Student: The target is a hemerythrin domain-containing protein from Betaproteobacteria.

Target sequence: MRALKASVNFDALDILHREIHLHLDRLHSLAHQIEADGVDTAAQHEAGSIESFFSSHARKHHLEEETRVFPSLLASRNLDLVGTVHRLRQDHGWIEEDWLCLAPQLRAMAMGSTWIDLAEFQHNAQVFIALCREHLAIEDTLVYPEAKARQSDARHAG

Starting binder: SREERRRRFLELQEEFNEVKEEFKTSDDDDAIIKKVEEILEEIKKHFPPPDHRRLYIRFAHLEFQAKRRKKRKEEEKEEEEQ

Predicted structure:
Amino acid sequence: MRALKASVNFDALDILHREIHLHLDRLHSLAHQIEADGVDTAAQHEAGSIESFFSSHARKHHLEEETRVFPSLLASRNLDLVGTVHRLRQDHGWIEEDWLCLAPQLRAMAMGSTWIDLAEFQHNAQVFIALCREHLAIEDTLVYPEAKARQSDARHAG
Amino acid sequence: SREERRRRFLELQEEFNEVKEEFKTSDDDDAIIKKVEEILEEIKKHFPPPDHRRLYIRFAHLEFQAKRRKKRKEEEKEEEEQ
């Protein structure tokens, strides 16, 4: 009897990626709204919702990828794939650190604070969004398709 | 060479962590800015676009933070001198 290895639920991961894309779009829209109209009550609620989503999901998602998705790809003889996955793993650290800068600003907005450096917020949001979008694009178009194919081949070979 | 670029990329990732820690523990914003600008020029010169963009974004963000901290210190000093 073969030792059981839990297969990755890529449907759940794909759903979470769609949710991440939506929240990045919402963060982008929030930053533009604040530039035009300041931090009104709608912006306060939106900041809280966005903060809650990323704080609840980002690290857990990255850990799941690092423990369940990336390892089989890192064992590949395809050096370009391995290099890409190493870069994606580094992105997780940077995304999480950038989030630690951005999250207090969003929490302060949610509470109605007036001390927030809005120029710094705009910059922090732009950096976070750009990194996350590029990261997700590579995962969605290259890494997840490859991981899905390898998981499918392994099940059919057994 | 490709292997040399991969090695240098990893070195720059570690150097980013070191400069970021220096930023947290040092008040010398000009030293941080100068160091980051030198690294940004190396990145532009030696790396293909995917690695170039990611490394560039990281160091450019750190430079922004250092310049912002420097500006706040200058504003505080001007207010005290009034």
């Amino acid at each position: 009897m073969r030792a059981l290895k839990a297969s990755v639920n890529f449907d759940a991961l794909d759903i979470l990626h769609r949710e991440i894309h939506l929240h990045l779009d919402r963060l982008h829209s929030l930053a533009h709204q604040i530039e035009a109209d300041g931090v009104d009550t709608a912006a306060q609620h939106e900041a809280g919702s966005i903060e809650s989503f990323f704080s609840s999901h980002a690290r857990k998602h990255h850990l799941e990828e690092e423990t369940r998705v990336f390892p089989s790809l890192l064992a590949s003889r395809n050096l370009d794939l391995v290099g890409t996955v190493h870069r994606l793993r580094q992105d997780h650290g940077w995304i999480e650190e950038d989030w630690l800068c951005l999250a207090p600003q969003l929490r302060a907005m949610a509470m109605g604070s007036t001390w927030i450096d809005l120029a710094e917020f705009q910059h922090n949001a732009q950096v976070f969004i750009a990194l996350c979008r590029e990261h997700l694009a590579i995962e969605d178009t290259l890494v997840y398709p490859e991981a899905k194919a390898r998981q499918s081949d392994a099940r059919h070979a057994g | 060479s490709r292997e040399e670029r991969r090695r240098r990329f990893l070195e720059l990732q570690e150097e980013f962590n070191e400069v970021k820690e220096e930023f947290k523990t040092s008040d010398d914003d000009d030293a941080i800015i100068k160091k980051v600008e030198e690294i940004l020029e190396e990145i532009k010169k030696h790396f293909p676009p995917p690695d170039h963009r990611r490394l560039y974004i990281r160091f450019a963000h750190l430079e922004f933070q250092a310049k912002r901290r420097k500006k706040r210190k200058e504003e505080e000093k001007e207010e005290e001198e009034q």

Tutor: All structures and binding changes here come from a computational model, not from measurement.

Student: Is the R6H/L55E/F64M/R72A design predicted to hold the target more tightly?

Tutor: Seemingly not; its grip loosens greatly. In the starting binder, Arg6 pairs with the target's Asp80, Leu55 grazes Trp94, Phe64 rests against Glu120 and His123, and Arg72 pairs with Asp117 and Glu120. The variant has no reliable pose, so the culprit is unclear.

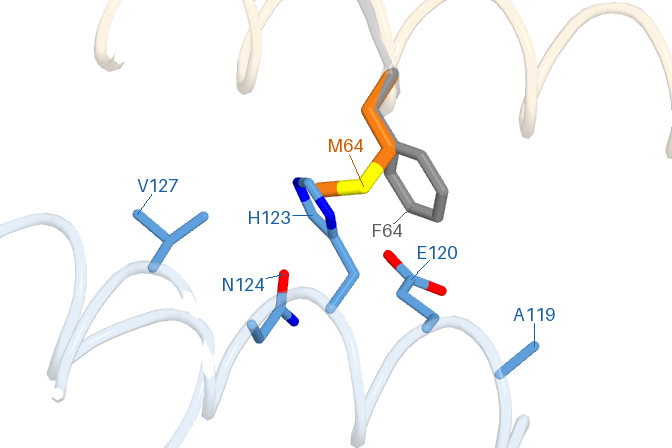
F64M near the target's Glu120 and His123, with the variant overlaid on the earlier pose (old side chain gray, new orange, target residues blue). These views use one predicted model apiece and draw its polar contacts as dashes; a bond that most other predictions lack is treated as absent in the text.

Student: Estimate whether R2A/Q13A/K20R/R68K improves, impairs or maintains binding.

Tutor: It likely improves it, and becomes the baseline. In helix 1, Ala13 keeps glutamine's contact with the target's Trp94 but leaves Gln90, perhaps making room for the binder's Asn17, which now hydrogen-bonds to both. Arg20 and Lys68 preserve salt bridges to the target's Glu97 and Asp117, while those from positions 2 and 6 to Asp80 disappear. No single mutation can claim the credit.

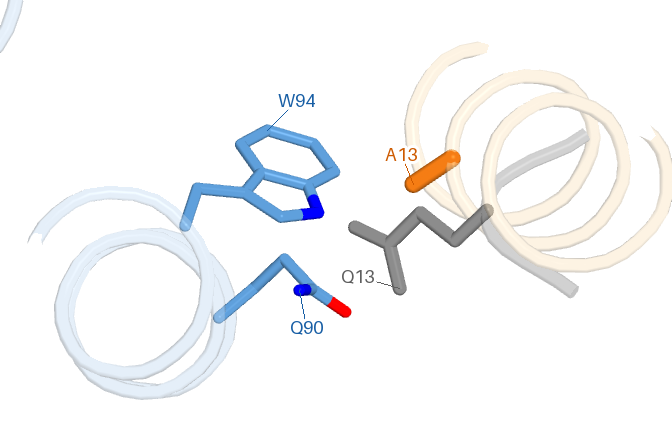
Q13A beside the target's Gln90 and Trp94.

Student: Is this binder improved by A13R/N17E/D51E/R54K?

Tutor: It appears not; predicted binding worsens. Arg13 reaches beyond the target's Trp94 to Arg87, Gln90 and Asp91. Glu17 keeps the hydrogen bonds, Lys54 keeps the Asp91 salt bridge, and position 51 stays unengaged. The added contacts don't explain the decline.

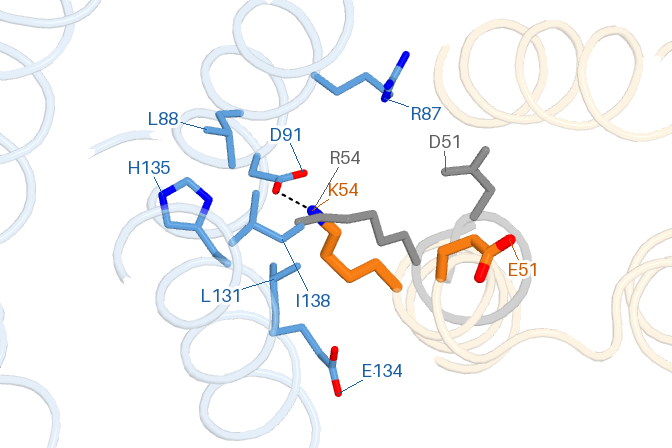
R54K and D51E near the target's Arg87, Asp91 and Glu134.

Student: Could N17D/R20S/R69K/E81P cost the binder some grip?

Tutor: Yes, the modelled grip loosens sharply. Asp17 loses the hydrogen bonds to the target's Gln90 and Trp94, and short Ser20 gives up the Glu97 salt bridge. Those losses are plausible causes, since positions 69 and 81 make no lasting contact.

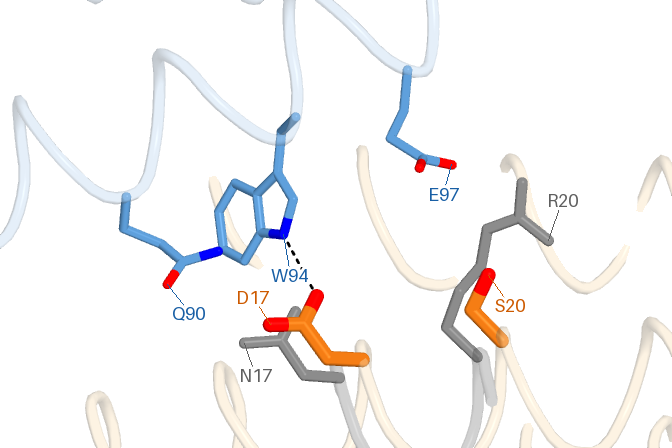
N17D and R20S with the target's Gln90, Trp94 and Glu97.

Student: Does the A13L/R54Y/R72Y variant hold on more tightly?

Tutor: Seemingly not; predicted binding is far weaker, with no dependable pose. Tyrosines cannot reproduce the salt bridges from Arg54 and Arg72 to the target's Asp91 and Glu120, and leucine may crowd Trp94 where alanine fits.

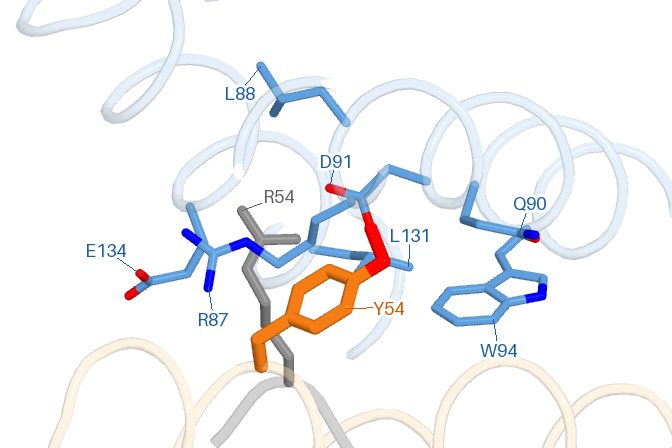
R54Y near the target's Asp91, Trp94 and Glu134.

Student: What is your estimate for R58V?

Tutor: It likely maintains binding, so the baseline stays. In helix 3, Arg58 lies against the target's Trp94 and pairs with Asp98. Valine drops that pairing but touches Trp94 and Leu131, suggesting that nonpolar contact can substitute for charge here.

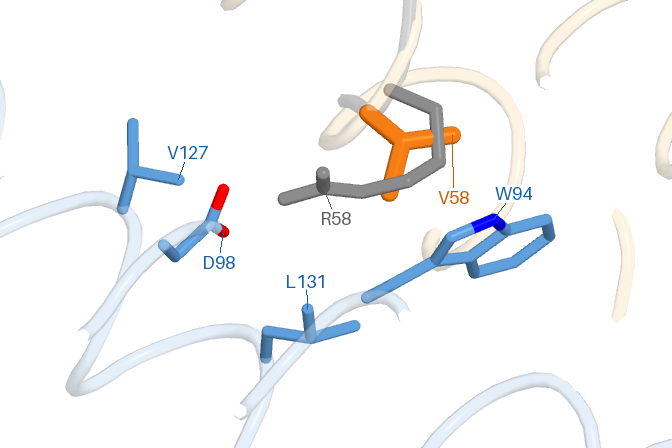
R58V among the target's Trp94, Asp98 and Leu131.

Student: Is the binder improved by R53L/R54G/R58K?

Tutor: It appears not; computed binding worsens greatly. Lys58 keeps arginine's contacts, but positions 53 and 54 trade salt bridges to the target's Glu134 and Asp91 for backbone hydrogen bonds to Glu134. That acidic patch probably favors positive partners, and glycine may also weaken the helix.

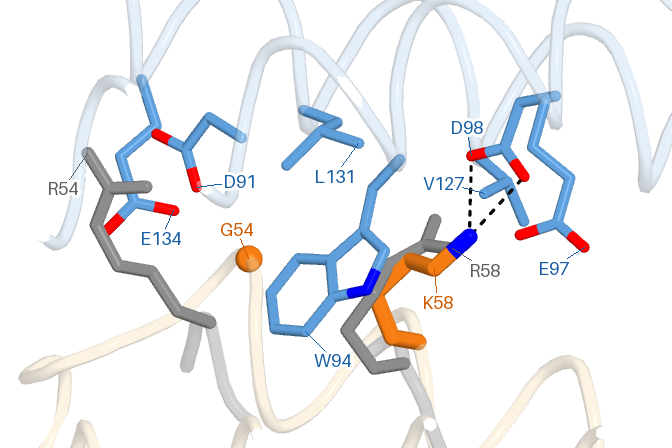
R58K and R54G with the target's Asp91, Trp94, Asp98 and Glu134.

Student: Could R6L/R20M/R58V/H61K cost some grip?

Tutor: No, the predicted grip stays about the same, and the baseline stands. Leu6 extends its contact from the target's Gly83 to His86 and Arg87, while Met20 loses Glu97. Lys61 abandons histidine's hydrogen bond to the target's His123 and takes over the Asp98 salt bridge that Val58 gives up. Gains and losses may cancel.

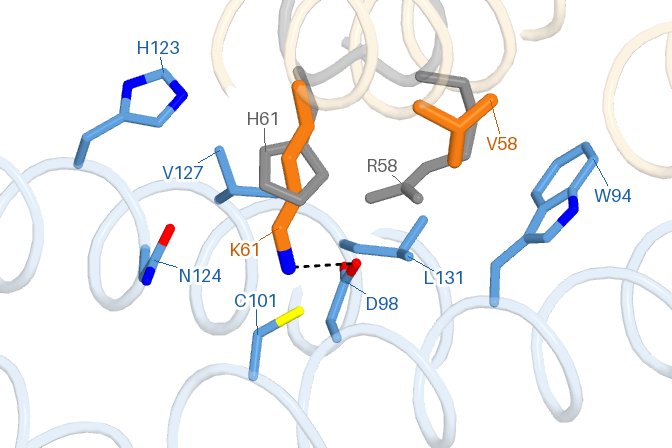
H61K and R58V near the target's Trp94, Asp98, His123 and Val127.

Student: Does R6L alone hold the target more tightly?

Tutor: Seemingly yes, by a large predicted margin, making it the baseline. Arg6 touches just the target's Gly83, whereas leucine also meets His86. Glycine has no side chain, so it probably leaves a hollow that suits a compact nonpolar group. The binder's Glu3 and Asp51 also settle against the target's Leu79 and Arg87, though Arg20 loses its salt bridge. The previous design's other mutations apparently mask this benefit.

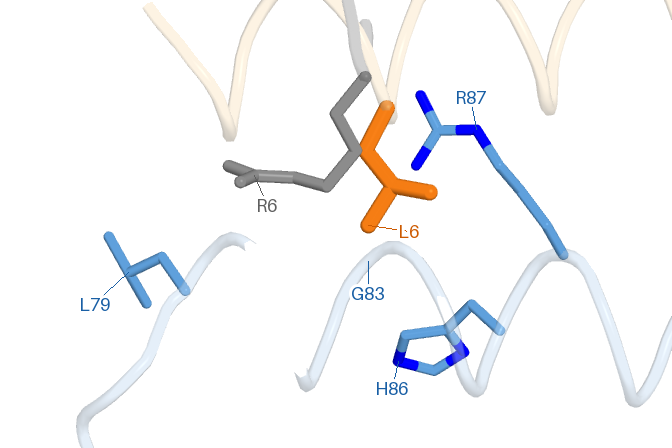
R6L beside the target's Leu79, Gly83, His86 and Arg87.

Student: Would L6Q/A13L/H61I/K68H improve, impair or maintain binding?

Tutor: It likely impairs it severely, leaving no trustworthy pose. Polar glutamine replaces leucine at the target's Gly83, and position 13 grows beside Trp94. Ile61's side chain cannot hydrogen-bond to the target's His123, and mostly neutral His68 is a poor partner for Asp117. Any of these could contribute.

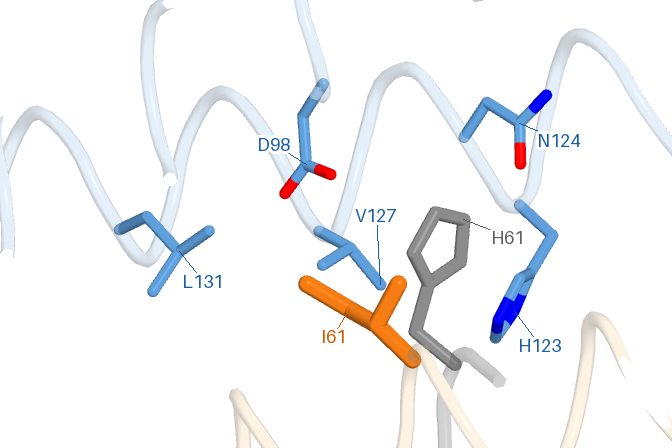
H61I near the target's His123, Asn124 and Val127.

Student: Is the binder improved by R8K/R20K/A31G?

Tutor: It appears not; predicted binding worsens. Lys20 turns a simple contact with the target's Glu97 into a salt bridge, but the binder's Lys24 loses its own bridge there, and Arg54 loses one to Glu134. Positions 8 and 31 have no steady target partner, though glycine could destabilize helix 2.

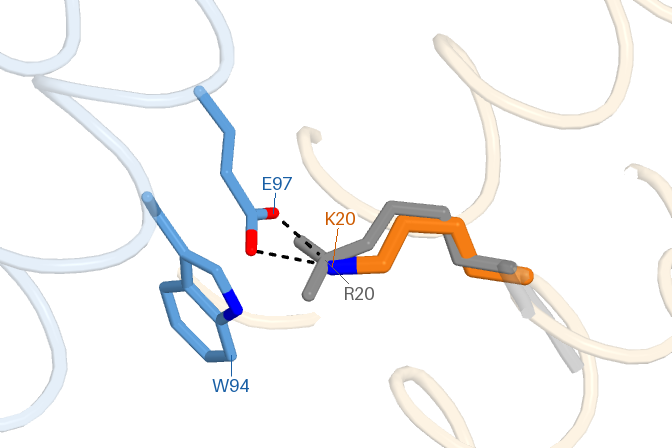
R20K beside the target's Trp94 and Glu97.

Student: Could K24I/F64R/R72Q loosen the grip?

Tutor: Yes, the modelled grip loosens greatly. Ile24 and Gln72 lose salt bridges to the target's Glu97 and Glu120, although the binder's Arg20 and Arg64 pick up those partners. Arg64 still touches the target's His123, but may be a poor substitute for phenylalanine's flat ring.

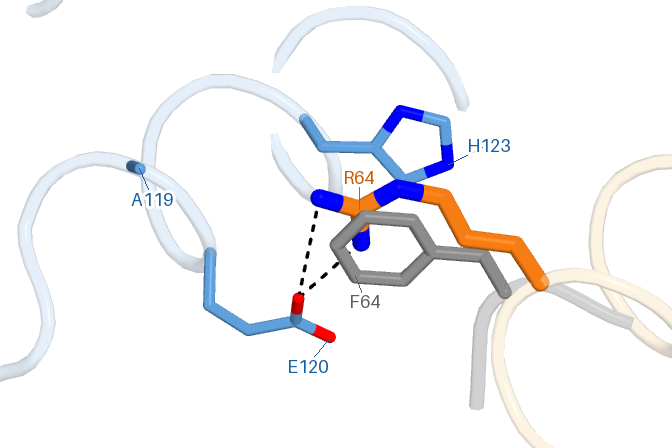
F64R beside the target's Ala119, Glu120 and His123.

Student: Does the F9L/A13S/R53E variant hold on more tightly?

Tutor: Seemingly not; its predicted grip loosens. Phe9 spans the target's Arg87, Gln90 and Trp94, while the smaller leucine holds none of them. Ser13 keeps Trp94 but loses Gln90, and position 53 is unengaged before and after. Helix 1 probably sits less snugly, as the binder's Leu6 also leaves the target's His86.

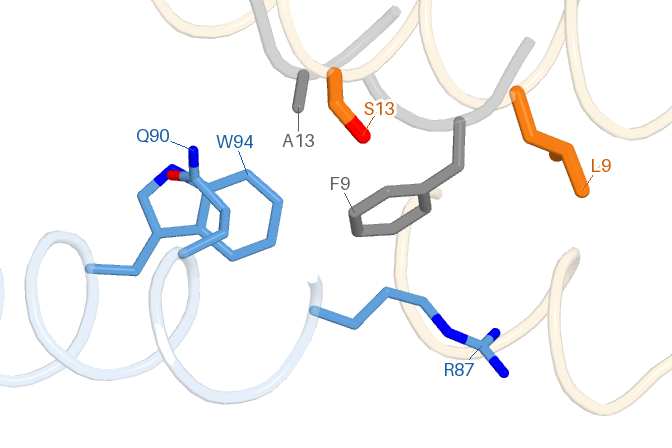
F9L and A13S with the target's Arg87, Gln90 and Trp94.

Student: Estimate the effect of R20T/H61W/R72S.

Tutor: It likely impairs binding greatly. Trp61 exchanges histidine's partners, the target's His123 and Val127, for Cys101 and Asn124. Thr20 and Ser72 lose touch with the target's Glu97 and Glu120, presumably being too short and uncharged to hold them.

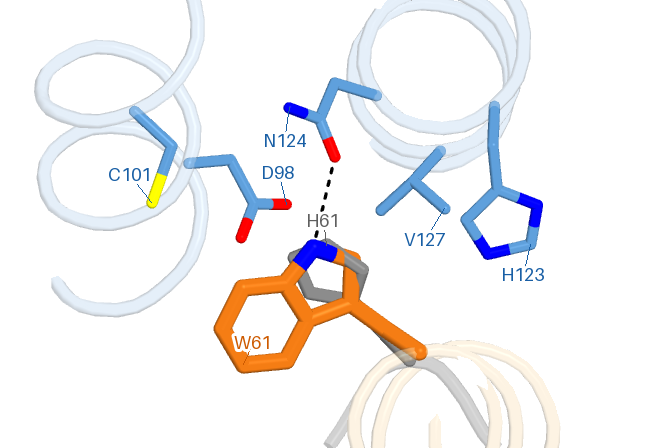
H61W among the target's Cys101, His123, Asn124 and Val127.

Student: Is the binder improved by R54E/R58N/K68G?

Tutor: It appears not; computed binding is far worse, and no convincing pose emerges. The mutations remove positive charges facing the target's Asp91, Glu134, Asp98 and Asp117. Glu54 may also be repelled by the acids that arginine pairs with.

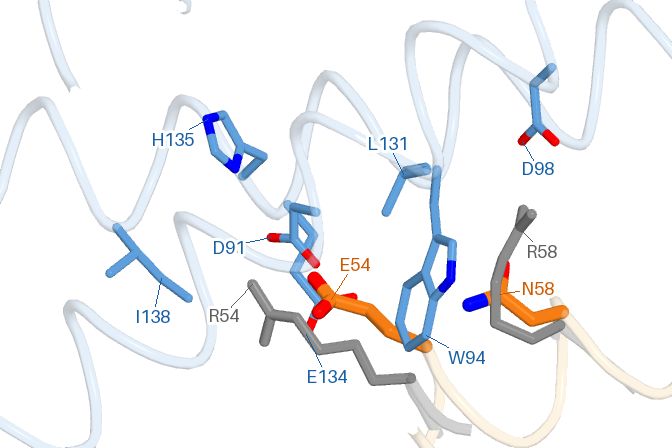
R54E and R58N near the target's Asp91, Asp98 and Glu134, with the variant overlaid on the earlier pose.

Student: Could F47L/P49A/Y56G cost some grip?

Tutor: No, the predicted grip tightens, and this becomes the baseline. Positions 47 and 49 lie in a loop and 56 in helix 3, none in steady contact with the target before or after. The contacts don't explain the gain, though the binder's own shape might shift.

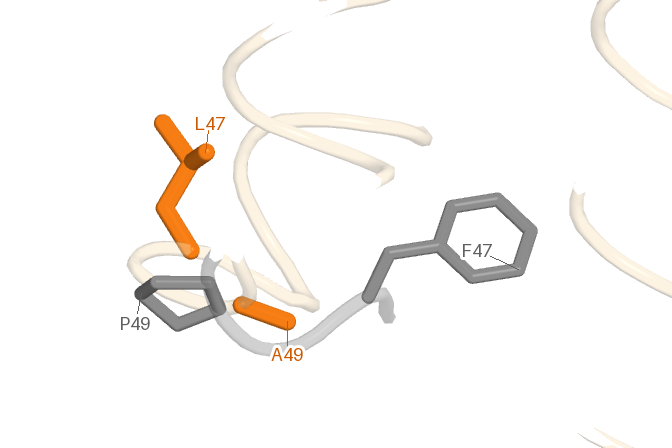
F47L and P49A, with the old binder overlaid on the new pose and no target residue near enough to draw.

Student: Which design is best overall?

Tutor: That last one, which carries R2A/R6L/Q13A/K20R/F47L/P49A/Y56G/R68K and is predicted to bind far better than the start.

Final binder: SAEERLRRFLELAEEFNEVREEFKTSDDDDAIIKKVEEILEEIKKHLPAPDHRRLGIRFAHLEFQAKKRKKRKEEEKEEEEQ

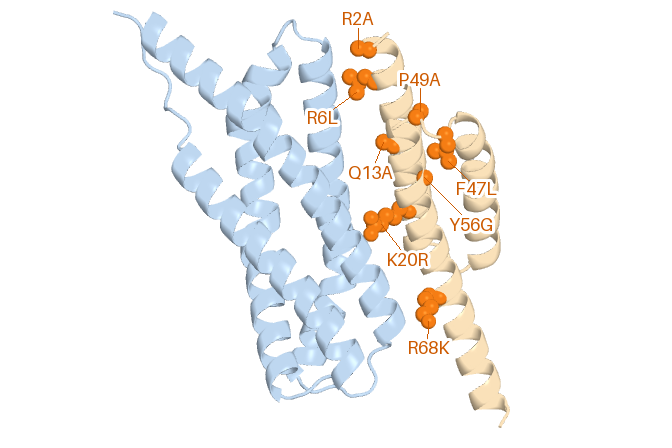
The final complex, with the target pale blue, the binder pale orange and side chains that differ from the start as orange spheres.

Student: What does this target want from a binder?

Tutor: On helix 1, the predictions favor leucine at 6 against the target's Gly83 and His86, the clearest single gain. Around the target's Gln90 and Trp94, they favor aromatic Phe9, small Ala13 and hydrogen-bonding Asn17, with the binder's Phe16 and Leu55 also covering Trp94.

The target's acids appear to suit positive side chains: Arg20 and Lys24 for Glu97, Arg53 and Arg54 for Glu134 and Asp91, and Lys68 and Arg72 for Asp117 and Glu120. The binder's His61 and Phe64 sit against the target's His123, while position 58 accepts arginine or valine beside Trp94.

The predictions argue against adding bulk at 13, shrinking Phe9, or replacing Arg54 or Arg72, although these warnings all come from designs with several mutations at once.